# Residue replacements in an antibody Fv against Head protein

The starting design was a 234-residue antibody Fv directed at Head protein.

Target sequence: MAKKLKVVIVTPQIEKNLSWVALQGTNDIYGHKYLLTDDGKKHEIIGRATQSVEANKKKIVDLLIKGKFDYSSAELV

Starting design: VH: QVQLVQSGAEVKKPGSSVKVSCKASGGTFKDYNIHWVRQAPGQGLEWMGIIFPLDNYAYYNQRFKGRVTITADESTSTAYMELSSLRSEDTAVYYCAREAIYSESEEDHPVWGQGTLVTVSS VL: DIVMTQTPLSLSVTPGQPASISCRSSQSLLYIDGSNRLHWYLQKPGQSPQLLIYEASNRASGVPDRFSGSGSGTDFTLKISRVEAEDVGVYYCMQKLQFPRTFGQGTKLEIK

Structure prediction before any mutation:
């Protein structure tokens, strides 16, 4: 059962039509391919940034997706 | 023992292409991101791009504008960087570097390859 | 792109004396996790770059305690309390906040 995670910041990459999405609540990002949002949309993960030591302690992961991301939470699926 | 071993030095003519390999040993290849960085003689470091092997996606520094292609082959644990339409100002040492996606400790040591000299001259 | 500016670009230091290198970024490197995404590298002659300091102030494994990093936001400093001959090379700051990753111009440290 997927857990709803908090979106703590979104950093748009407008020139490339991409968004960096910072999620808090887990360090376990392997085996998931999408962010599922409350509107039922799946947003494909196309990159996973190297986590800082501080981010690991706070369970913050940085994920790259296509397009804009205007949501406050998501599930890893 | 973790190592990144790069292919040997190359001499190329202007207008040609070069493809540099970076073979990783140790660890699980998809647990790491691979960066490419170059250094022209007597100059500083310039980031070229990254590949996310887990997602099979490459993100490029825009200043190279389609001349760079970065790929990975998980079956051989090897990343590649190809630079096309070579010019004399592309003469540089090309480095690969890897860093873990997921950090479980405070020890965060990226591993760098030994560098590959590419010389572009007529 | 985040511009990283190092000063000085060259240092000539008597062995045993301190050295200080400044790095300024064109925007804050403080990330939401509370870390400053600023790293220091040393490239010794003929070698690949090696990490010295991560997240502004943490020494990488195996780095002597004569090296220290400090600063926050846009202004960062690398200090060597007593320079030794093995410290010669070019020092780079690098930001790890966003892509493209960008480096300072480098500071060449020499022994006089």
């Amino acid at each position: 059962m997927a857990k709803k995670l908090k979106v703590v910041i979104v950093t748009p990459q407008i020139e490339k039509n991409l968004s960096w999405v910072a999620l808090q609540g887990t360090n376990d990002i392997y085996g998931h391919k999408y962010l599922l949002t409350d509107d039922g949309k799946k947003h494909e993960i196309i990159g996973r940034a190297t986590q800082s030591v501080e981010a690991n302690k706070k369970k913050i992961v940085d994920l790259l997706i296509k397009g804009k991301f205007d949501y406050s939470s998501a599930e890893l699926v | 023992q973790v190592q990144l071993v790069q292919s040997g030095a190359e001499v190329k003519k202007p207008g040609s292409s070069v493809k540099v390999s970076c073979k990783a040993s140790g660890g699980t290849f998809k647990d790491y991101n691979i960066h490419w960085v170059r250094q022209a003689p007597g100059q500083g470091l310039e980031w070229m791009g990254i590949i996310f092997p887990l997602d099979n996606y490459a993100y490029y520094n825009q200043r190279f504008k389609g001349r760079v292609t970065i790929t990975a082959d998980e079956s051989t644990s090897t990343a590649y960087m190809e630079l096309s339409s070579l010019r004399s100002e592309d003469t540089a040492v090309y480095y690969c570097a890897r860093e873990a996606i997921y950090s479980e400790s405070e020890e965060d040591h990226p591993v760098w390859g030994q560098g590959t000299l590419v010389t572009v001259s007529s | 792109d985040i511009v990283m500016t190092q000063t000085p670009l060259s240092l000539s230091v008597t062995p045993g004396q301190p050295a200080s290198i400044s790095c300024r970024s064109s925007q804050s490197l403080l990330y939401i996790d509370g870390s400053n995404r600023l790293h220091w590298y040393l490239q010794k002659p003929g070698q690949s770059p090696q990490l010295l300091i991560y997240e502004a102030s943490n020494r990488a494994s195996g780095v002597p305690d004569r090296f220290s990093g400090s600063g926050s936001g846009t202004d960062f400093t690398l200090k060597i309390s007593r320079v030794e001959a093995e410290d010669v090379g070019v020092y780079y700051c690098m930001q790890k906040l966003q892509f493209p990753r960008t480096f300072g111009q480098g500071t060449k440290l020499e022994i006089k």

Binder residues are marked HC (heavy chain) or LC (light chain), and unmarked residues belong to the target. Numbering is sequential along each chain. All structures and changes in binding described here were computed rather than measured.

In the starting model, CDR-H2 lay across target residues I46 to R48, with HC F52 also reaching W20 and HC D55 forming a salt bridge to R48. CDR-H3 hydrogen-bonded to T50, Q51 and N56 and touched the loop bearing N27 and Y30. CDR-L1 spanned the strand residues I9 and D62 and the short helix from V53 to K58. Each trial was built on and compared with the reference, the best design up to that point.

## Trial 1: HC F52R

HC F52R was predicted to be strongly deleterious. The phenyl ring had rested against W20, G47 and R48, whereas the variant could not be placed reliably on the target. Losing an aromatic surface and adding positive charge beside R48 may both have contributed.

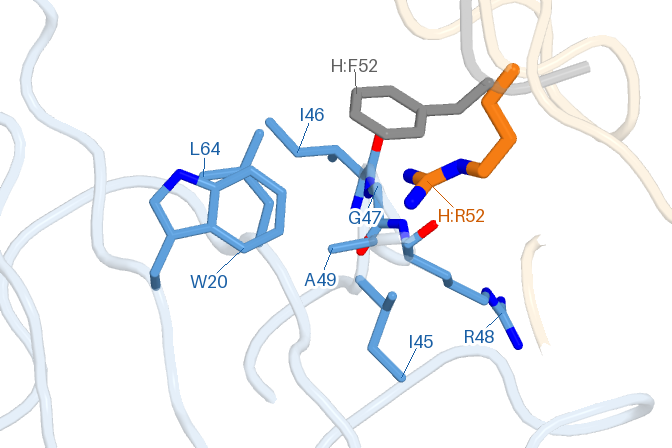
HC F52R, overlaid on the reference pose near W20, G47 and R48, with the old side chain gray, the new one orange and target residues blue. These views use one predicted model apiece and draw its polar contacts as dashes; some don't hold up in repeat predictions, and the text doesn't count them.

## Trial 2: HC Y57I

Computed binding went down sharply with HC Y57I. Tyrosine had touched I46 and L64, but isoleucine reached only I46, and the hydrogen bond from HC E99 to T50 disappeared. The shorter, branched side chain probably could not span this hydrophobic patch.

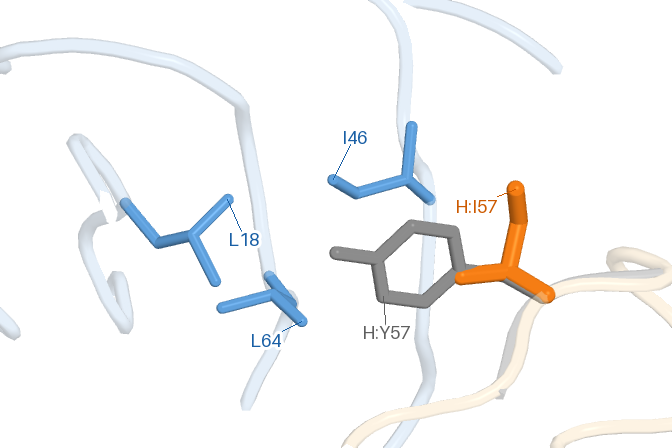
HC Y57I with target residues L18, I46 and L64.

## Trial 3: HC D55N

Predicted affinity was lower for HC D55N. Asparagine stayed against I46 but lost contact with G47 and R48, including the salt bridge. Because the side chains are similar in size, the missing charge was the likely cause.

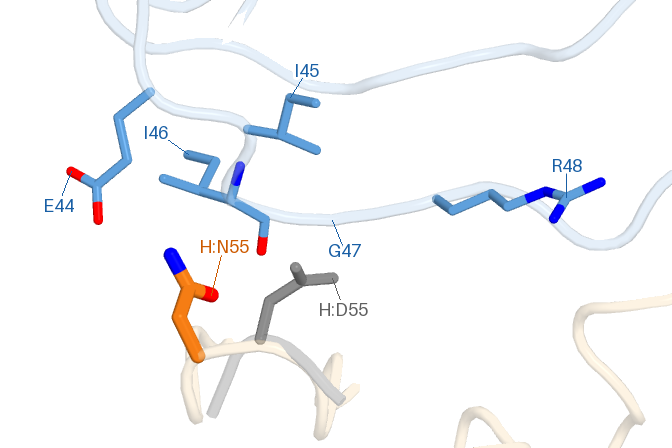
HC D55N beside target residues I46, G47 and R48.

## Trial 4: HC Y57R, HC E106R, LC G34N and LC K96S

The variant combining HC Y57R, HC E106R, LC G34N and LC K96S was expected to be a much weaker binder. In the reference, HC Y57 met I46 and L64, HC E106 met V53, LC K96 met T50, and LC G34 grazed K58. No dependable model of the new complex emerged. Loss of the HC Y57 ring was a plausible contributor, given trial 2, but was not isolated here.

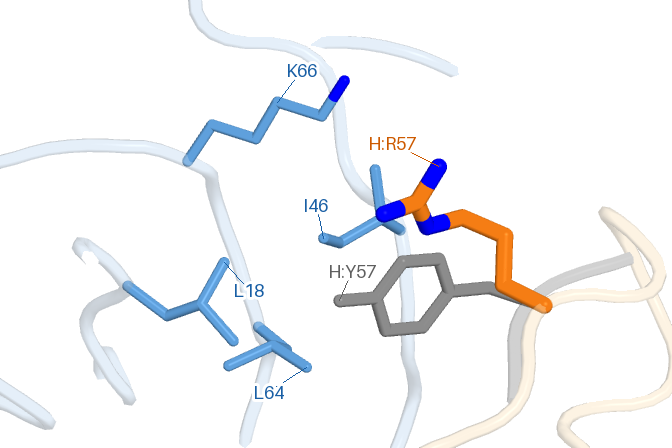
HC Y57R, overlaid on the reference pose near target residues I46, L64 and K66.

## Trial 5: LC K96N

LC K96N was predicted to be neutral and was not kept. Lysine had leaned on T50, while asparagine made no lasting target contact. Elsewhere, HC D31 gained a hydrogen bond to Y30. The lysine contact appeared to contribute little.

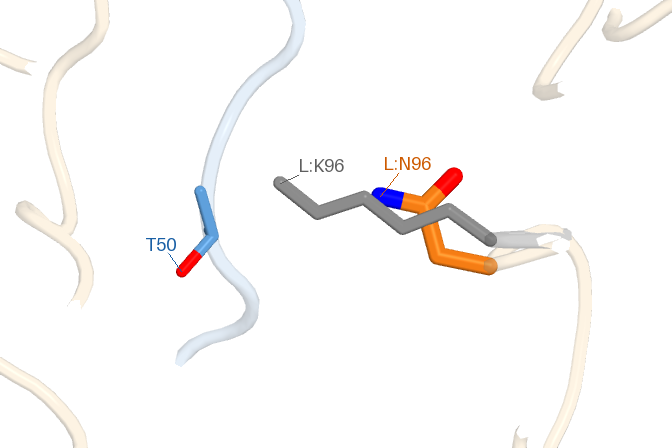
LC K96N next to target residue T50.

## Trial 6: HC I101T

HC I101T lowered the predicted affinity. Threonine hydrogen-bonded to Y30, but isoleucine's contact with R48 and its main-chain hydrogen bond to Q51 were lost. The larger, nonpolar side chain may have helped hold the loop against the target backbone.

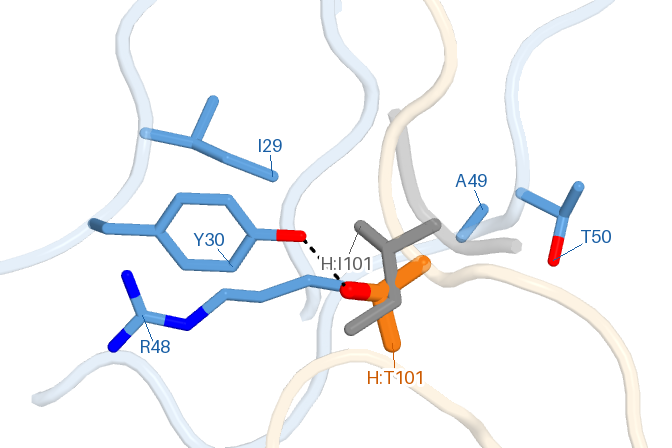
HC I101T among target residues Y30, R48 and T50.

## Trial 7: HC Y102D, HC D108E, LC I32Y and LC S35N

Together, HC Y102D, HC D108E, LC I32Y and LC S35N were predicted to be deleterious. LC Y32 extended the contact at I9 to V8, A22 and I60 and hydrogen-bonded to D62. However, HC D102 traded packing against N27 and Y30 for a hydrogen bond to N56, and LC N35 loosened the contact with E54. HC position 108 stayed out of steady contact. The losses apparently outweighed the wider light-chain footprint, although individual effects could not be separated.

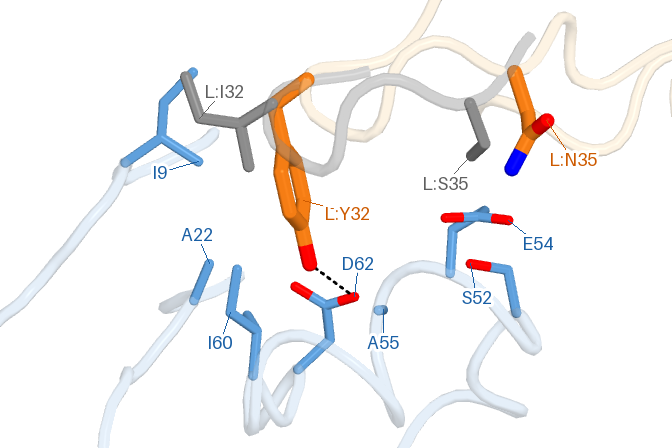
LC I32Y and LC S35N with target residues I9, A22, E54, I60 and D62.

## Trial 8: HC Y59D, LC D33Y, LC G34Q and LC E55Y

With HC Y59D, LC D33Y, LC G34Q and LC E55Y, computed binding fell steeply. LC D33 had hydrogen-bonded to S52, A55 and K58, and LC E55 to the V53 backbone. The tyrosines replacing them offered only packing, and LC Q34 made no stable contact. HC D59 gained a salt bridge to K16 but lost Q13 and L18. Dismantling the polar network around the helix may explain part of the decline.

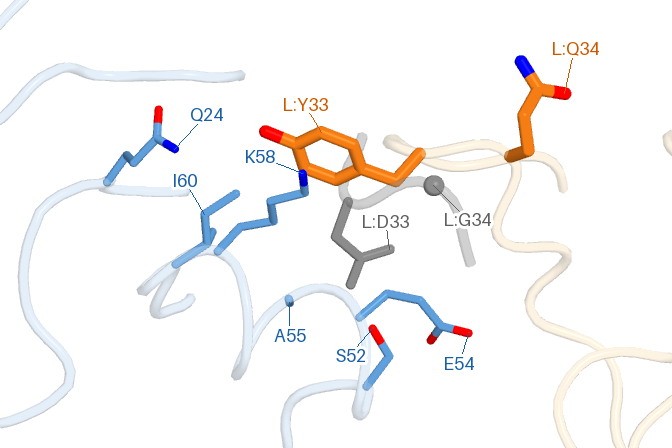
LC D33Y and LC G34Q near target residues S52, A55, K58 and I60.

## Trial 9: HC D31R

HC D31R was predicted to be beneficial, and this variant replaced the starting design as the reference. Aspartate had only brushed Y30, whereas arginine lay against it, and HC I101 now reached Y30 too. Arginine's long chain and flat, cationic tip suit an aromatic ring, which may account for the gain.

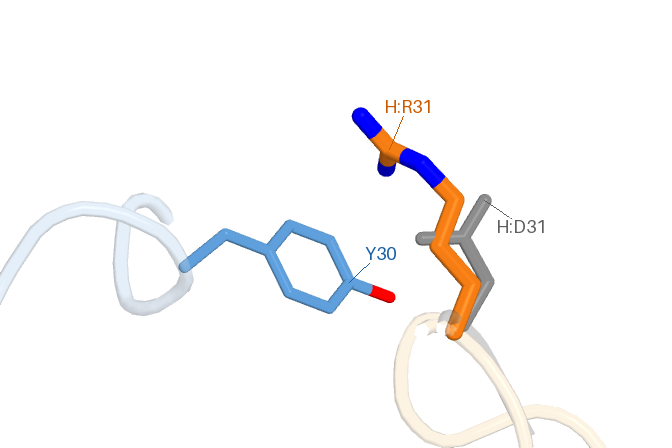
HC D31R beside target residue Y30.

## Trial 10: HC Y102V

Predicted affinity was higher with HC Y102V, which was carried forward. Valine preserved the packing and backbone hydrogen bond with Y30 and touched I29 in place of N27. LC Y54 and LC E55 also gained contact with V53. A compact hydrophobic residue seemed to fit this target loop better than a bulky ring.

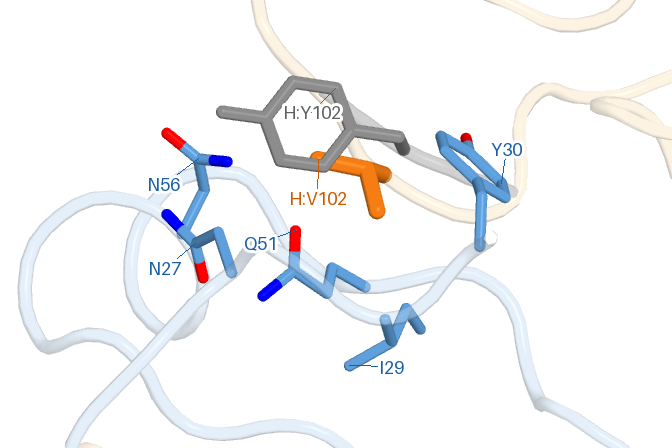
HC Y102V with target residues N27, I29 and Y30.

## Trial 11: LC F99L

The LC F99L variant was expected to be a weaker binder. Leucine gave up the contact with W20, although its backbone hydrogen-bonded to Q13, and HC S103 lost its backbone hydrogen bond to Q51. Either loss could have outweighed the new contacts.

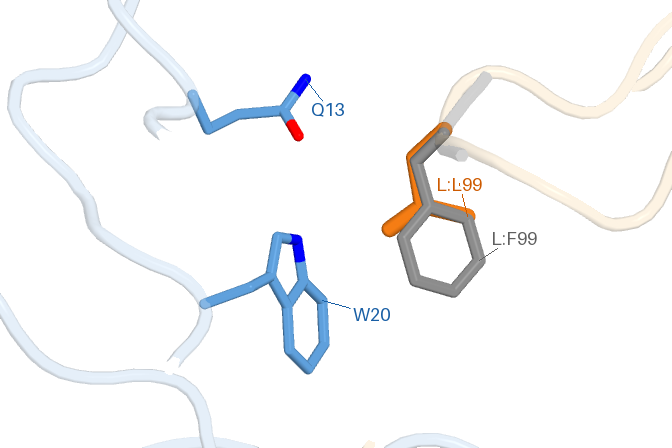
LC F99L with target residues Q13 and W20.

## Trial 12: LC I32V

Computed binding was essentially unchanged by LC I32V, so the reference stood. Isoleucine touched V8 in this reference, and valine touched V8 and I9. Either aliphatic side chain appeared adequate for this strand.

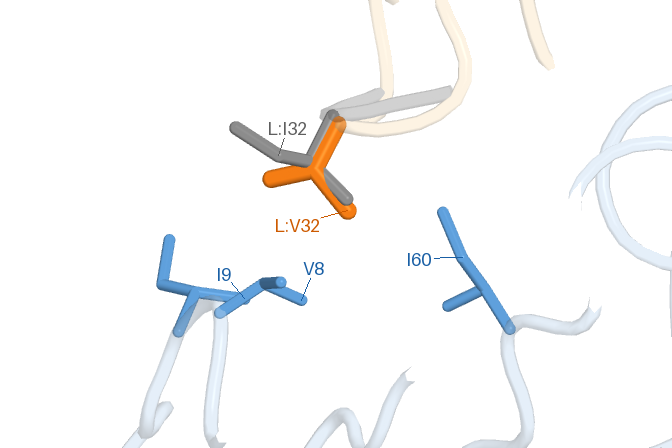
LC I32V near target residues V8, I9 and I60.

## Trial 13: HC N33D

HC N33D gave a much lower predicted affinity. Asparagine had hydrogen-bonded to the R48 backbone, while aspartate only skimmed R48 to T50. CDR-H3 backbone hydrogen bonds to Y30 and Q51 were also lost. An amide can donate a hydrogen bond to a backbone carbonyl and a carboxylate cannot, which probably underlay the difference.

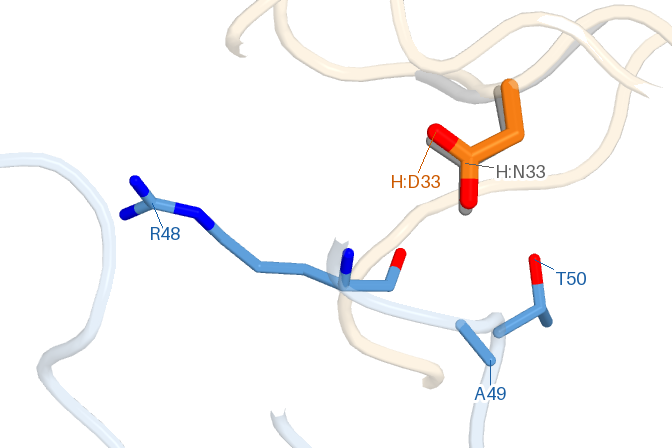
HC N33D beside target residues R48, A49 and T50.

## Trial 14: LC S35K

LC S35K was predicted to be highly deleterious. Both side chains touched E54, and lysine formed no salt bridge there, so the local contacts did not explain the result. Farther away, HC D55 lost packing against R48, and the backbones of HC V102 and HC S103 lost hydrogen bonds, possibly reflecting a shifted fit.

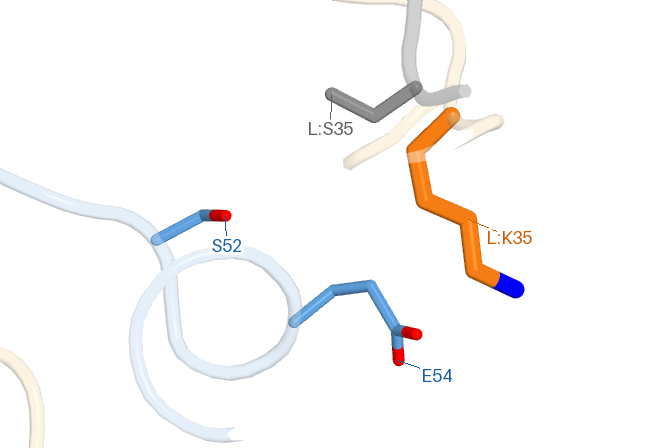
LC S35K with target residues S52 and E54.

## Trial 15: HC E99W

Computed binding went down with HC E99W. Tryptophan still touched T50 but did not reproduce glutamate's hydrogen bond, suggesting that the threonine hydroxyl was better served by an acceptor than by added bulk.

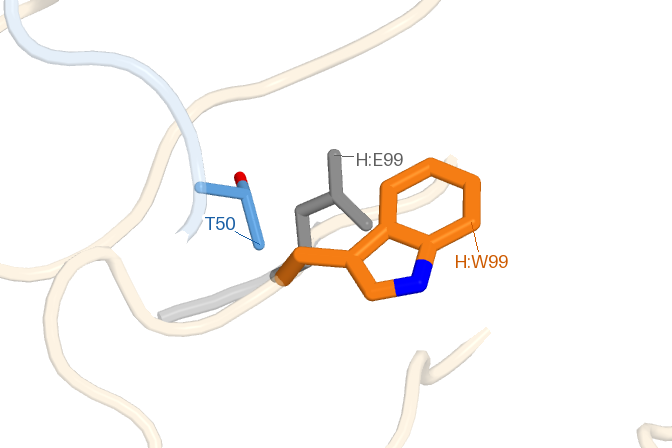
HC E99W next to target residue T50.

## Trial 16: HC D55G

The HC D55G variant was expected to be a far weaker binder. Glycine made a main-chain hydrogen bond with I46, but the salt bridge and the packing along I45 to R48 vanished. Neighbouring HC L54 also lost Y30 and R48. Removing both charge and side-chain surface may explain why the penalty exceeded that of asparagine in trial 3, although the references differed.

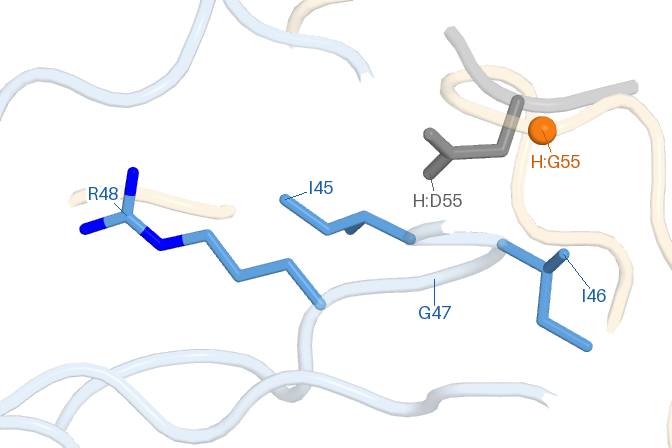
HC D55G along target residues I45 to R48.

## Trial 17: HC A100P, HC S103K, LC I32V and LC F99L

Computed binding went up with HC A100P, HC S103K, LC I32V and LC F99L, and all four entered the reference. HC K103 retained the backbone hydrogen bonds to Q51 and N56 and extended its packing from Q51 to S52, V53 and N56. HC P100 kept the backbone hydrogen bond to T50 and may have stiffened the loop. LC V32 added I9, and LC L99 again exchanged W20 for Q13.

Alone, the light-chain replacements had been predicted to be neutral and deleterious, respectively. The gain therefore probably involved the heavy-chain pair or an effect of the combination, but no single replacement could be credited.

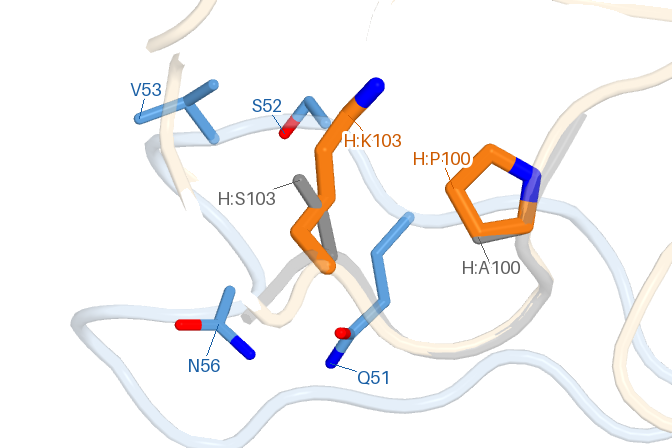
HC S103K and HC A100P with target residues Q51, S52, V53 and N56.

## Trial 18: HC T28I, HC V102Y, HC K103S and LC L99F

Predicted affinity was much lower with HC T28I, HC V102Y, HC K103S and LC L99F. HC Y102 lost I29 and the backbone hydrogen bond to Y30, and HC S103 lost Q51 and S52. LC F99 regained W20 in place of Q13, while HC position 28 had no persistent contact in either form. A poorer CDR-H3 fit would agree with trials 10 and 17, though the effects were not separated.

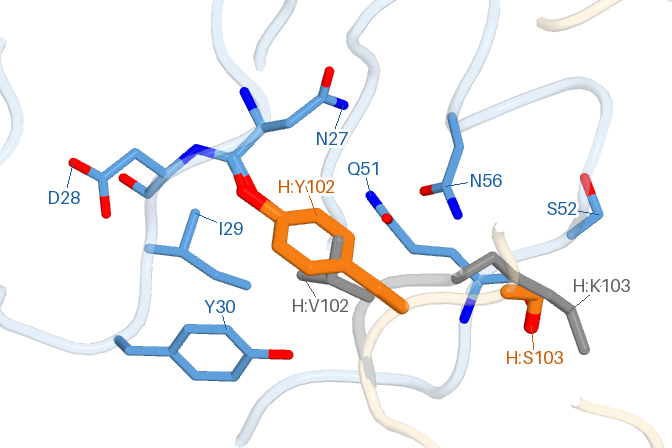
HC V102Y and HC K103S near target residues N27, I29, Y30, Q51 and N56.

## Final design and the target's preferences

The best design came from trial 17 and carried HC D31R, HC A100P, HC Y102V, HC S103K, LC I32V and LC F99L. It was expected to be a much stronger binder than the starting design, and its interface was modelled with confidence.

Final design: VH: QVQLVQSGAEVKKPGSSVKVSCKASGGTFKRYNIHWVRQAPGQGLEWMGIIFPLDNYAYYNQRFKGRVTITADESTSTAYMELSSLRSEDTAVYYCAREPIVKESEEDHPVWGQGTLVTVSS VL: DIVMTQTPLSLSVTPGQPASISCRSSQSLLYVDGSNRLHWYLQKPGQSPQLLIYEASNRASGVPDRFSGSGSGTDFTLKISRVEAEDVGVYYCMQKLQLPRTFGQGTKLEIK

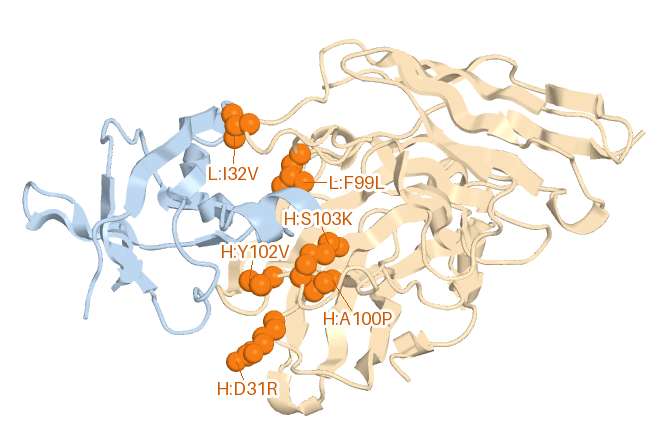
The final complex, with the target pale blue, the binder pale orange and side chains that differ from the start as orange spheres.

The predictions favored a preserved heavy-chain core around target residues I46 to T50. It comprised aromatic rings at HC 52 and HC 57, a carboxylate at HC 55 facing R48, an amide at HC 33 for the R48 backbone, and an acceptor at HC 99 for T50. Around I29 and Y30, they favored arginine at HC 31, isoleucine at HC 101 and a compact hydrophobic residue at HC 102. Proline at HC 100 and lysine at HC 103 were supported only in combination.

On the light chain, the predictions favored serine over lysine at LC 35 and, less certainly, acidic residues at LC 33 and LC 55 along the target helix. LC 32 accepted isoleucine or valine, LC 96 tolerated asparagine, and LC 99 preferred phenylalanine to leucine when changed alone. The changes to avoid were those that removed the core's aromatic rings or salt bridge, or traded hydrogen bonds for bulk. Even a positive charge placed beside the acidic E54 sharply reduced predicted binding.